# Design review: a minibinder for a bacterial 4Fe-4S binding protein

Target, a bacterial 4Fe-4S binding protein: MYPIVAPAIKIDQQRCLVPFACKRCLQICPTAVFNVHETKMVRMEETDKYEAGTYRLRVAFRDKCSACMRCVEVCPENALTVIPASAVAS

Starting binder: PHYMLSLKPAKELFEIKAEGMREHPEDPEYKENFKIFAENTIREFRKYYGEKDAQELKDYYKKLLNQ

Predicted complex (target, then binder):
Amino acid sequence: MYPIVAPAIKIDQQRCLVPFACKRCLQICPTAVFNVHETKMVRMEETDKYEAGTYRLRVAFRDKCSACMRCVEVCPENALTVIPASAVAS
Amino acid sequence: PHYMLSLKPAKELFEIKAEGMREHPEDPEYKENFKIFAENTIREFRKYYGEKDAQELKDYYKKLLNQ
């Protein structure tokens, strides 16, 4: 009866500037839904993972999210919003 | 082009997970988080980039577990 619906996860990219420096959601998520993607792939000279705009936080495995809210609670920049699947479906 | 996750940042993320595991040896959730992430990432690499890159990540995961 239930449709297959995953939680909605929003990342405010203006607040989450340097995910490699923070690391908190990347380390705490019990189902490991987050990774990063490289936004300056053509530059090789002194690639600095701590420079804003080089890597952006990304939701890679949204279907594994349990909506536990740990990432929201731990984020020091308040960049994350998680909407449980039950609220998305309604 | 497919901008999911290239090999270099994938290895760096594995290092971050291993760091969390080593800093919190009393909390098995950190080791489990690393295992889950590694399995998912290796599977995606095998699917989209091929066995060579997937095996390199698998070897790196095992290396980090043994540190």
């Amino acid at each position: 009866m239930y449709p297959i619906v995953a939680p909605a996860i929003k990342i405010d990219q203006q607040r989450c500037l340097v995910p490699f420096a923070c690391k908190r959601c990347l380390q705490i998520c019990p189902t490991a839904v987050f990774n990063v993607h490289e936004t300056k792939m053509v530059r090789m000279e002194e690639t600095d993972k701590y420079e804003a705009g080089t890597y952006r936080l990304r939701v890679a495995f949204r279907d594994k999210c349990s909506a536990c809210m740990r990432c929201v609670e731990v984020c020091p920049e308040n960049a994350l919003t998680v909407i449980p699947a039950s609220a998305v479906a309604s | 082009p497919h901008y999911m996750l290239s090999l270099k940042p994938a290895k760096e993320l594995f290092e971050i997970k291993a760091e969390g595991m080593r800093e919190h040896p009393e909390d098995p959730e950190y080791k489990e988080n690393f295992k889950i992430f590694a399995e998912n990432t290796i599977r995606e690499f095998r699917k989209y980039y091929g066995e060579k890159d997937a095996q390199e990540l698998k070897d790196y995961y095992k290396k980090l577990l043994n540190q």

All structures and changes in binding below were predicted by computation, and none was measured.

## 1. E29K/F37K

Predicted affinity for E29K/F37K was about equal to that of the starting binder, which remained the baseline. In the binder's second helix, position 29 traded its salt bridge with target R70 for packing against P30. Lysine at 37 kept the phenylalanine's contact with target A32 but reached F61 in place of N35. The binder also shifted, and contacts gained elsewhere may have offset those lost.

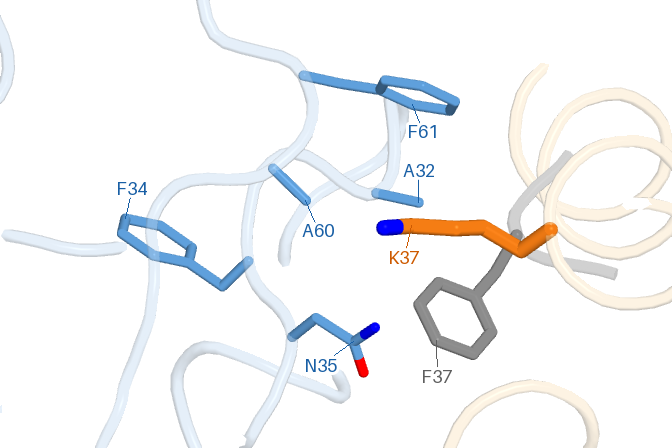
F37K, with the old side chain gray, the new one orange, and target residues including A32, N35 and F61 blue. Each close-up shows one of several predicted models, with close polar atoms joined by dashes; the text goes by what most predictions agree on, which may be fewer bonds.

## 2. E29F/N40A

E29F/N40A also left predicted affinity essentially unchanged and was not kept. Binder F29 lay against target P30, giving up the salt bridge to R70, while alanine at 40 still touched target F61 as asparagine had. Neither that bridge nor the asparagine's amide appeared essential here.

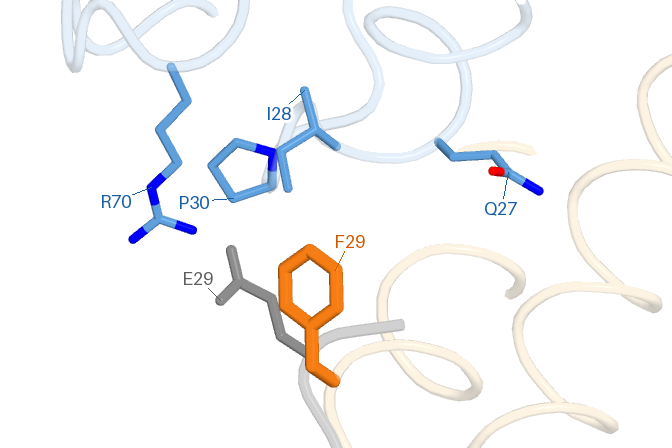
E29F beside target Q27, I28, P30 and R70.

## 3. P9V/K17E

With P9V/K17E, predicted affinity was lower. In the baseline's first helix, P9 rested on target Y55, while K17 packed against target L26 and hydrogen-bonded to its backbone. The mutant could not be placed reliably, so its contacts were unknown. Glutamate cannot donate lysine's hydrogen bond, a plausible cost, though the valine may also have contributed.

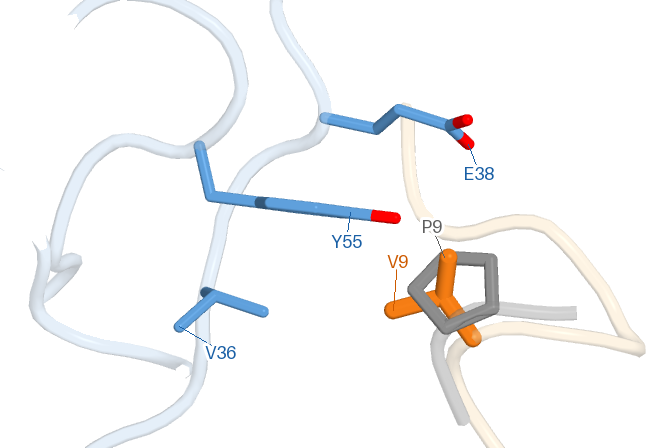
P9V near target V36, E38 and Y55.

## 4. S6P/L13M

S6P/L13M had higher predicted affinity and became the baseline. In the first helix, M13 kept leucine's contacts with target F20, L26 and V36 but dropped N35. Binder loop position 6 only grazed target E38, before and after. Elsewhere, binder L5 reached target Y55 and binder N33 gained a hydrogen bond to the L26 backbone, while binder F37 and E44 lost target A32 and F61, respectively. Flexible methionine may have fitted the hydrophobic patch better, or proline may have stiffened the loop.

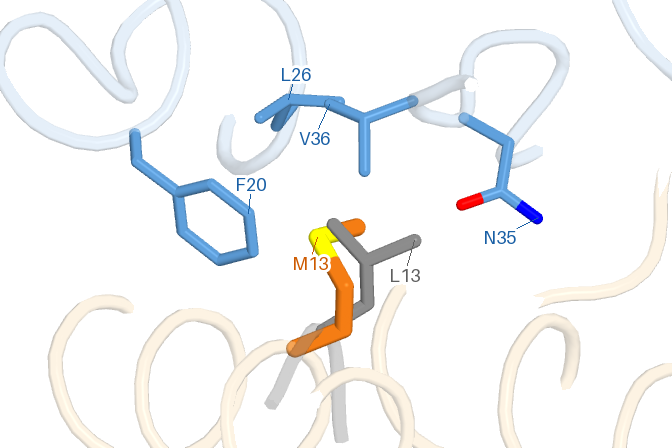
L13M among target F20, L26, N35 and V36.

## 5. M13Y/N33E

Predicted affinity was far lower for M13Y/N33E, and no dependable binding arrangement emerged. Tyrosine may have been too bulky for the site that binder M13 filled among target F20, L26 and V36. Binder N33 had hydrogen-bonded to the target backbone at L26 and C29, and glutamate would replace its donor group with a negative charge. Either edit could account for the loss.

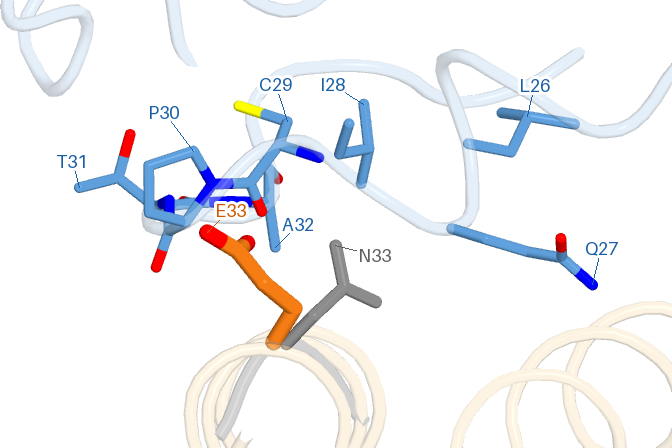
N33E laid onto the baseline's pose, beside target residues L26 through A32.

## 6. L5M/G20R

L5M/G20R gave much lower predicted affinity. Binder L5 had packed from its loop against target V36 and Y55, and G20 in the first helix had just brushed target Q27. Arginine may have lacked room where glycine sat, but the mutant's placement was too uncertain to show this or to clear the methionine.

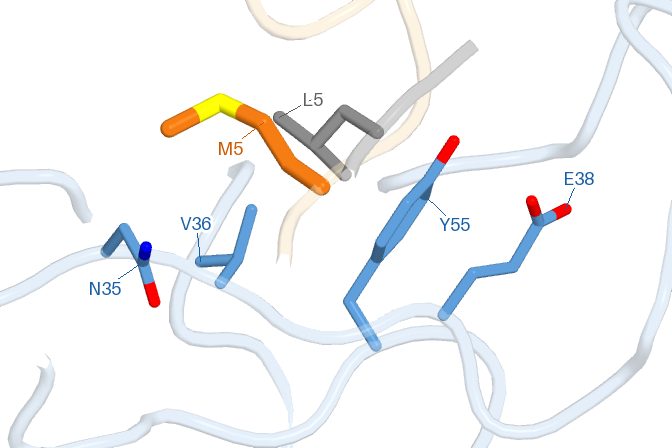
L5M near target N35, V36, E38 and Y55.

## 7. P9I/Y30M

For P9I/Y30M, predicted affinity fell far below the baseline's. Two rings were removed: binder P9, which had met target Y55, and binder Y30, which had lain against target Q27 and I28. The replacements were hydrophobic, so shape may have mattered more than greasiness, although there was no trustworthy pose to inspect.

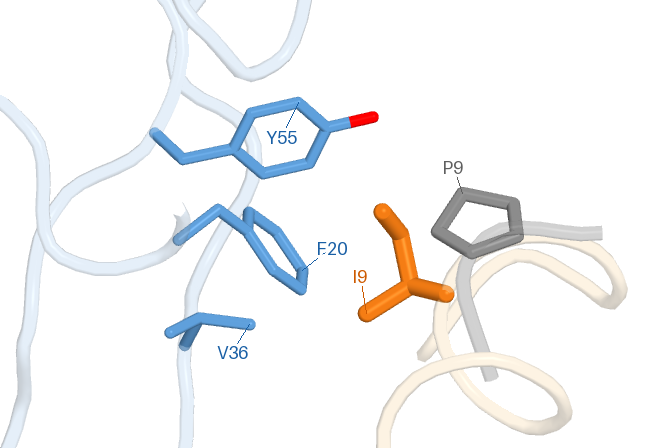
P9I with target F20, V36 and Y55.

## 8. I16M/N40E

I16M/N40E made no appreciable difference to predicted affinity, and the baseline stood. In the first helix, M16 exchanged isoleucine's contact with target F20 for one with L26, retaining K23, Q27 and the backbone hydrogen bond to Q27. Binder E40 still met target F61, again suggesting a tolerant position. Binder N33 gained packing with target Q27, while binder P9 left target Y55 and binder E12 lost its salt bridge to K49.

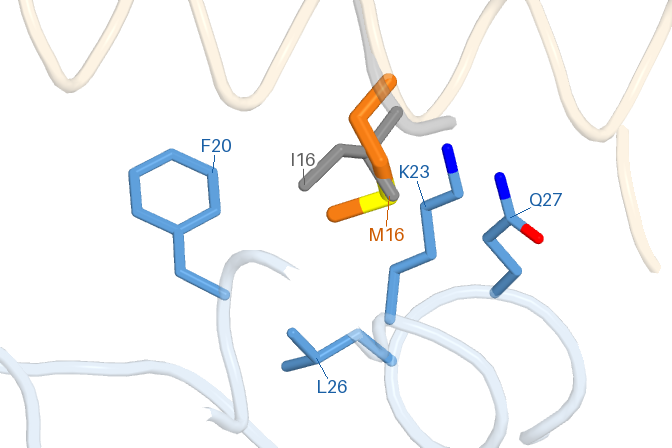
I16M among target F20, K23, L26 and Q27.

## 9. Y30A/F37L

Much lower predicted affinity followed from Y30A/F37L. Both edits shrank aromatic residues of the second helix, where Y30 had covered target Q27 and I28 and F37 had touched target N35. New contacts could not be assigned. Because mutant 1 had tolerated losing F37, the missing tyrosine was the likelier cause, though it was not tested alone.

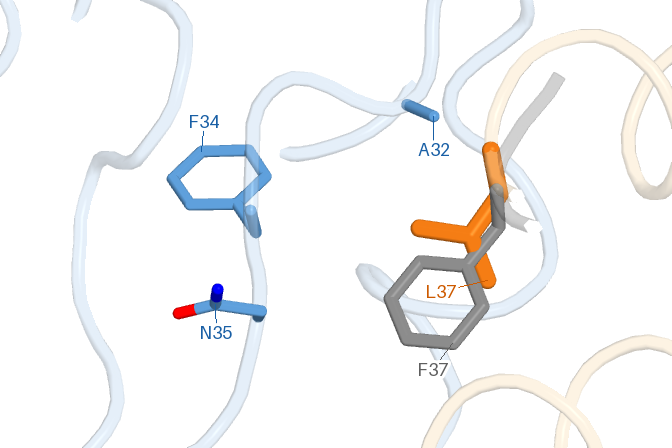
F37L beside target A32, F34 and N35.

## 10. I16E/E32N

I16E/E32N sharply lowered predicted affinity and left the binder's position unresolved. Binder I16 had packed against target F20, K23 and Q27, whereas binder E32 had only skimmed target P30. Placing a carboxylate in the packed site at 16 probably cost more than the peripheral edit, even with a target lysine nearby.

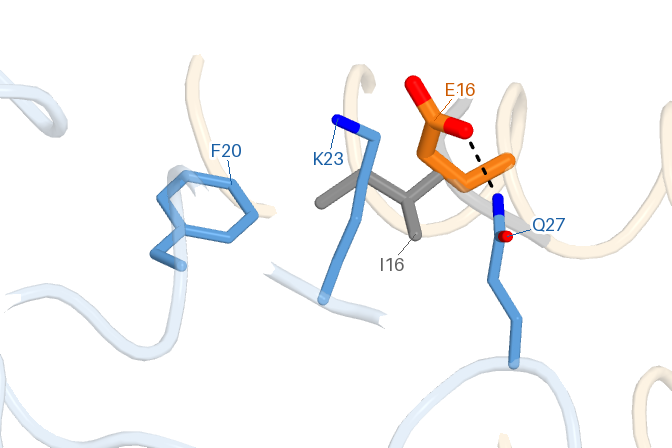
I16E near target F20, K23 and Q27.

## 11. K17Y/G20F

Predicted affinity was far lower with K17Y/G20F, which yielded no credible pose. Tyrosine may have been unable to reproduce the hydrogen bond from binder K17 to the target's L26 backbone. Phenylalanine in place of binder G20 may also have crowded target Q27.

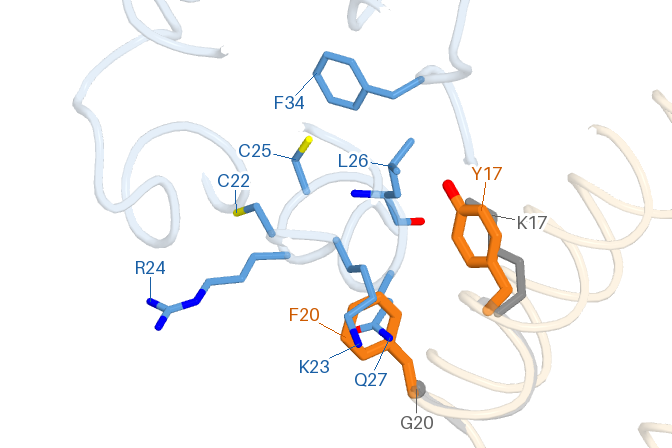
K17Y/G20F laid onto the baseline's pose, with target residues including K23, L26, Q27 and F34.

## 12. K17F/G20E

K17F/G20E likewise came out much lower in predicted affinity, with its contacts undetermined. Phenylalanine at binder 17 had no side-chain donor for the target's L26 backbone. Positive, aromatic and negative replacements for binder G20 had now all accompanied large losses, suggesting limited space near target Q27, although each came with a second edit.

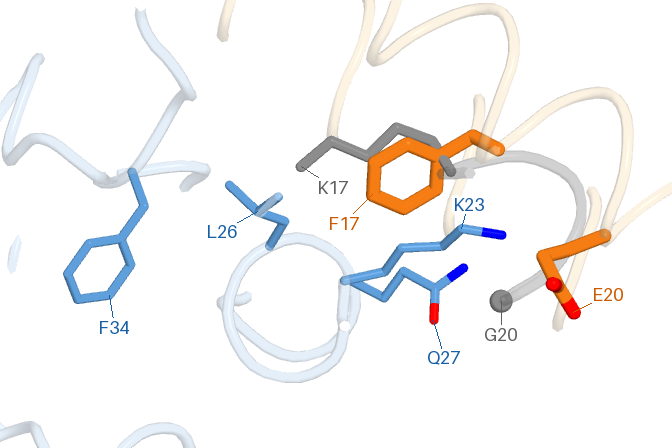
K17F/G20E beside target K23, L26, Q27 and F34.

## 13. E29F/F37M

The E29F/F37M mutant had lower predicted affinity. Binder F29 packed against target I28, P30 and R70 without the former salt bridge, and position 37 moved from target N35 to A32. The binder shifted, gaining contacts around the middle of the first helix but pulling L5 off target V36 and Y55, and P9 off Y55. Since E29F had been tolerated in mutant 2, this displacement may explain more than the lost charge.

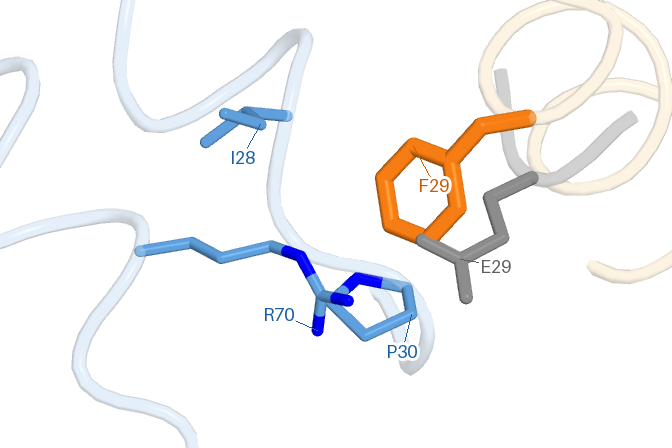
E29F with target I28, P30 and R70.

## 14. P6S/E29K

P6S/E29K lowered predicted affinity. The restored serine at binder 6 grazed target E38 just as proline had. Binder K29 still touched target P30, but lay against R70 as a like charge where glutamate had formed a salt bridge. Repulsion was possible, yet mutant 1 had tolerated E29K, so a looser loop may have contributed.

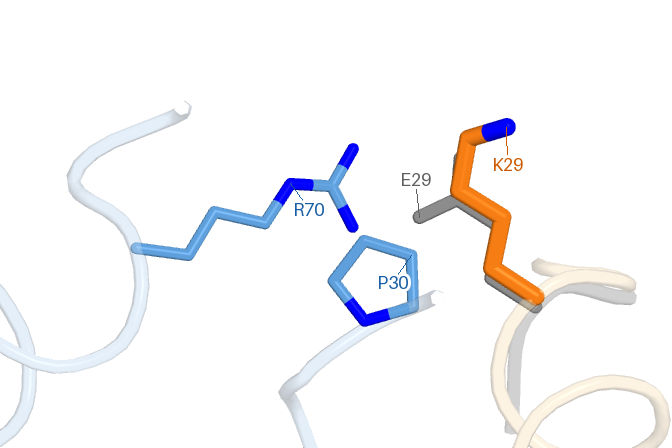
E29K next to target P30 and R70.

## 15. K8R/P9H

With K8R/P9H, predicted affinity was far lower, and the complex could not be modelled with confidence. Binder K8 had formed a salt bridge with target E46, and binder P9 had rested on Y55. Arginine preserved the charge, which made the proline's replacement the more probable cause.

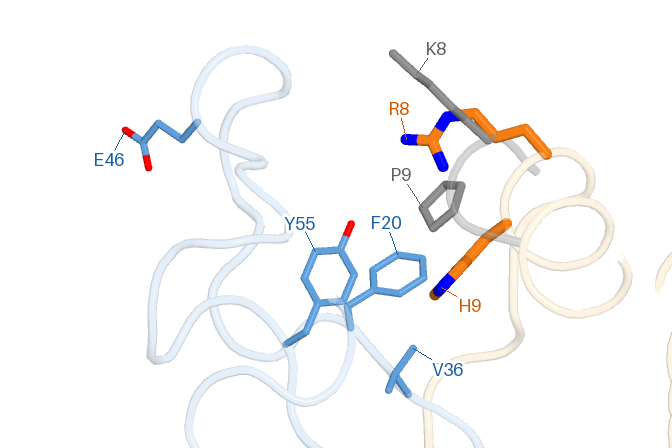
K8R/P9H near target F20, V36, E46 and Y55.

## 16. I16L/K17R

Predicted affinity was far higher for I16L/K17R, which became the baseline. Binder L16 retained isoleucine's contacts with target F20, K23 and Q27 and added L26. Binder R17 kept the hydrogen bond to the target's L26 backbone, packed against that residue and also bonded to the F34 backbone. Binder N33 gained packing and a hydrogen bond to the backbone at target Q27. Leucine's different branching and arginine's multiple donors plausibly improved the fit around target L26, but their contributions were not separated.

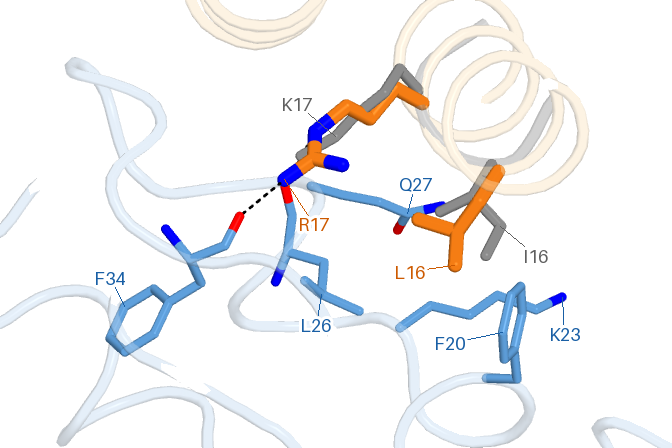
I16L/K17R among target F20, K23, L26, Q27 and F34.

## 17. K8S/P9A

Against the new baseline, K8S/P9A had much lower predicted affinity. Binder K8 had by then only brushed target E46, and serine made no lasting contact. Alanine at binder 9 scarcely reached target F20 and Y55, whereas proline had packed against Y55. That lost packing seemed the likelier cause, consistent with the other mutants that replaced P9.

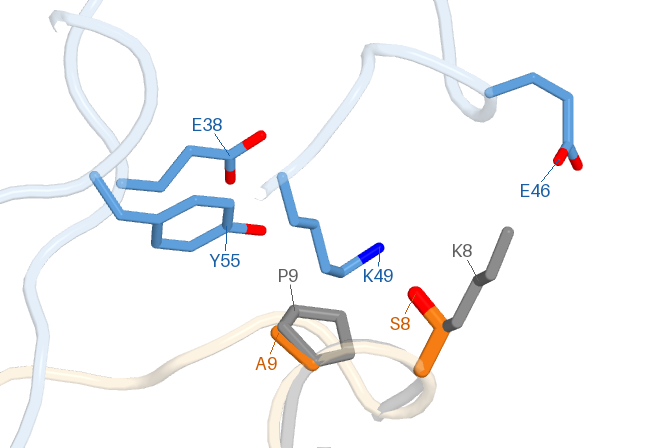
K8S/P9A beside target E38, E46, K49 and Y55.

## The resulting design and what the target wants

The best design was mutant 16, carrying S6P/L13M/I16L/K17R, with far higher predicted affinity than the start and a confidently modelled interface.

Final binder: PHYMLPLKPAKEMFELRAEGMREHPEDPEYKENFKIFAENTIREFRKYYGEKDAQELKDYYKKLLNQ

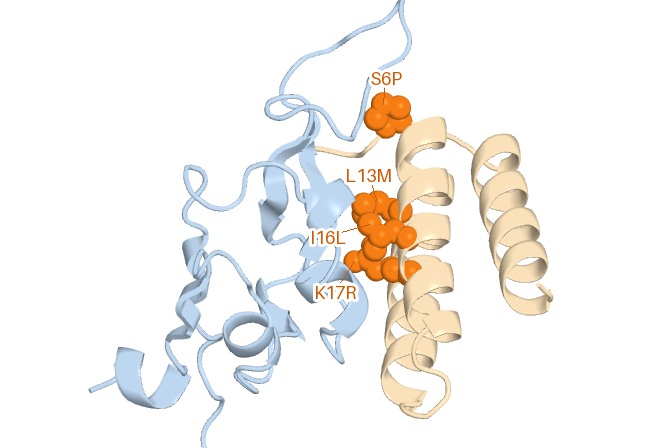
The final complex, with the target pale blue, the binder pale orange and side chains that differ from the start as orange spheres.

The predictions favored aliphatic side chains, M13 and L16, against the target patch formed by F20, L26 and V36. Around it, they favored hydrogen-bond donors facing the target backbone: binder R17 for L26 and F34, and binder N33 for L26, Q27 and C29. Binder L5 and P9 covered target Y55, binder P6 met E38, and aromatic Y30 lay on target Q27 and I28. Acidic binder residues E12, E19 and E29 paired with target K49, K23 and R70, respectively.

Binder position 40 accepted alanine or glutamate, while edits at 29 and 37 brought no gain. The predictions disfavored mutants that replaced P9 or Y30, enlarged G20, put glutamate at 16, 17 or 33, or put an aromatic ring at 13 or 17. Because every mutant carried two edits, these single-position preferences remained inferences.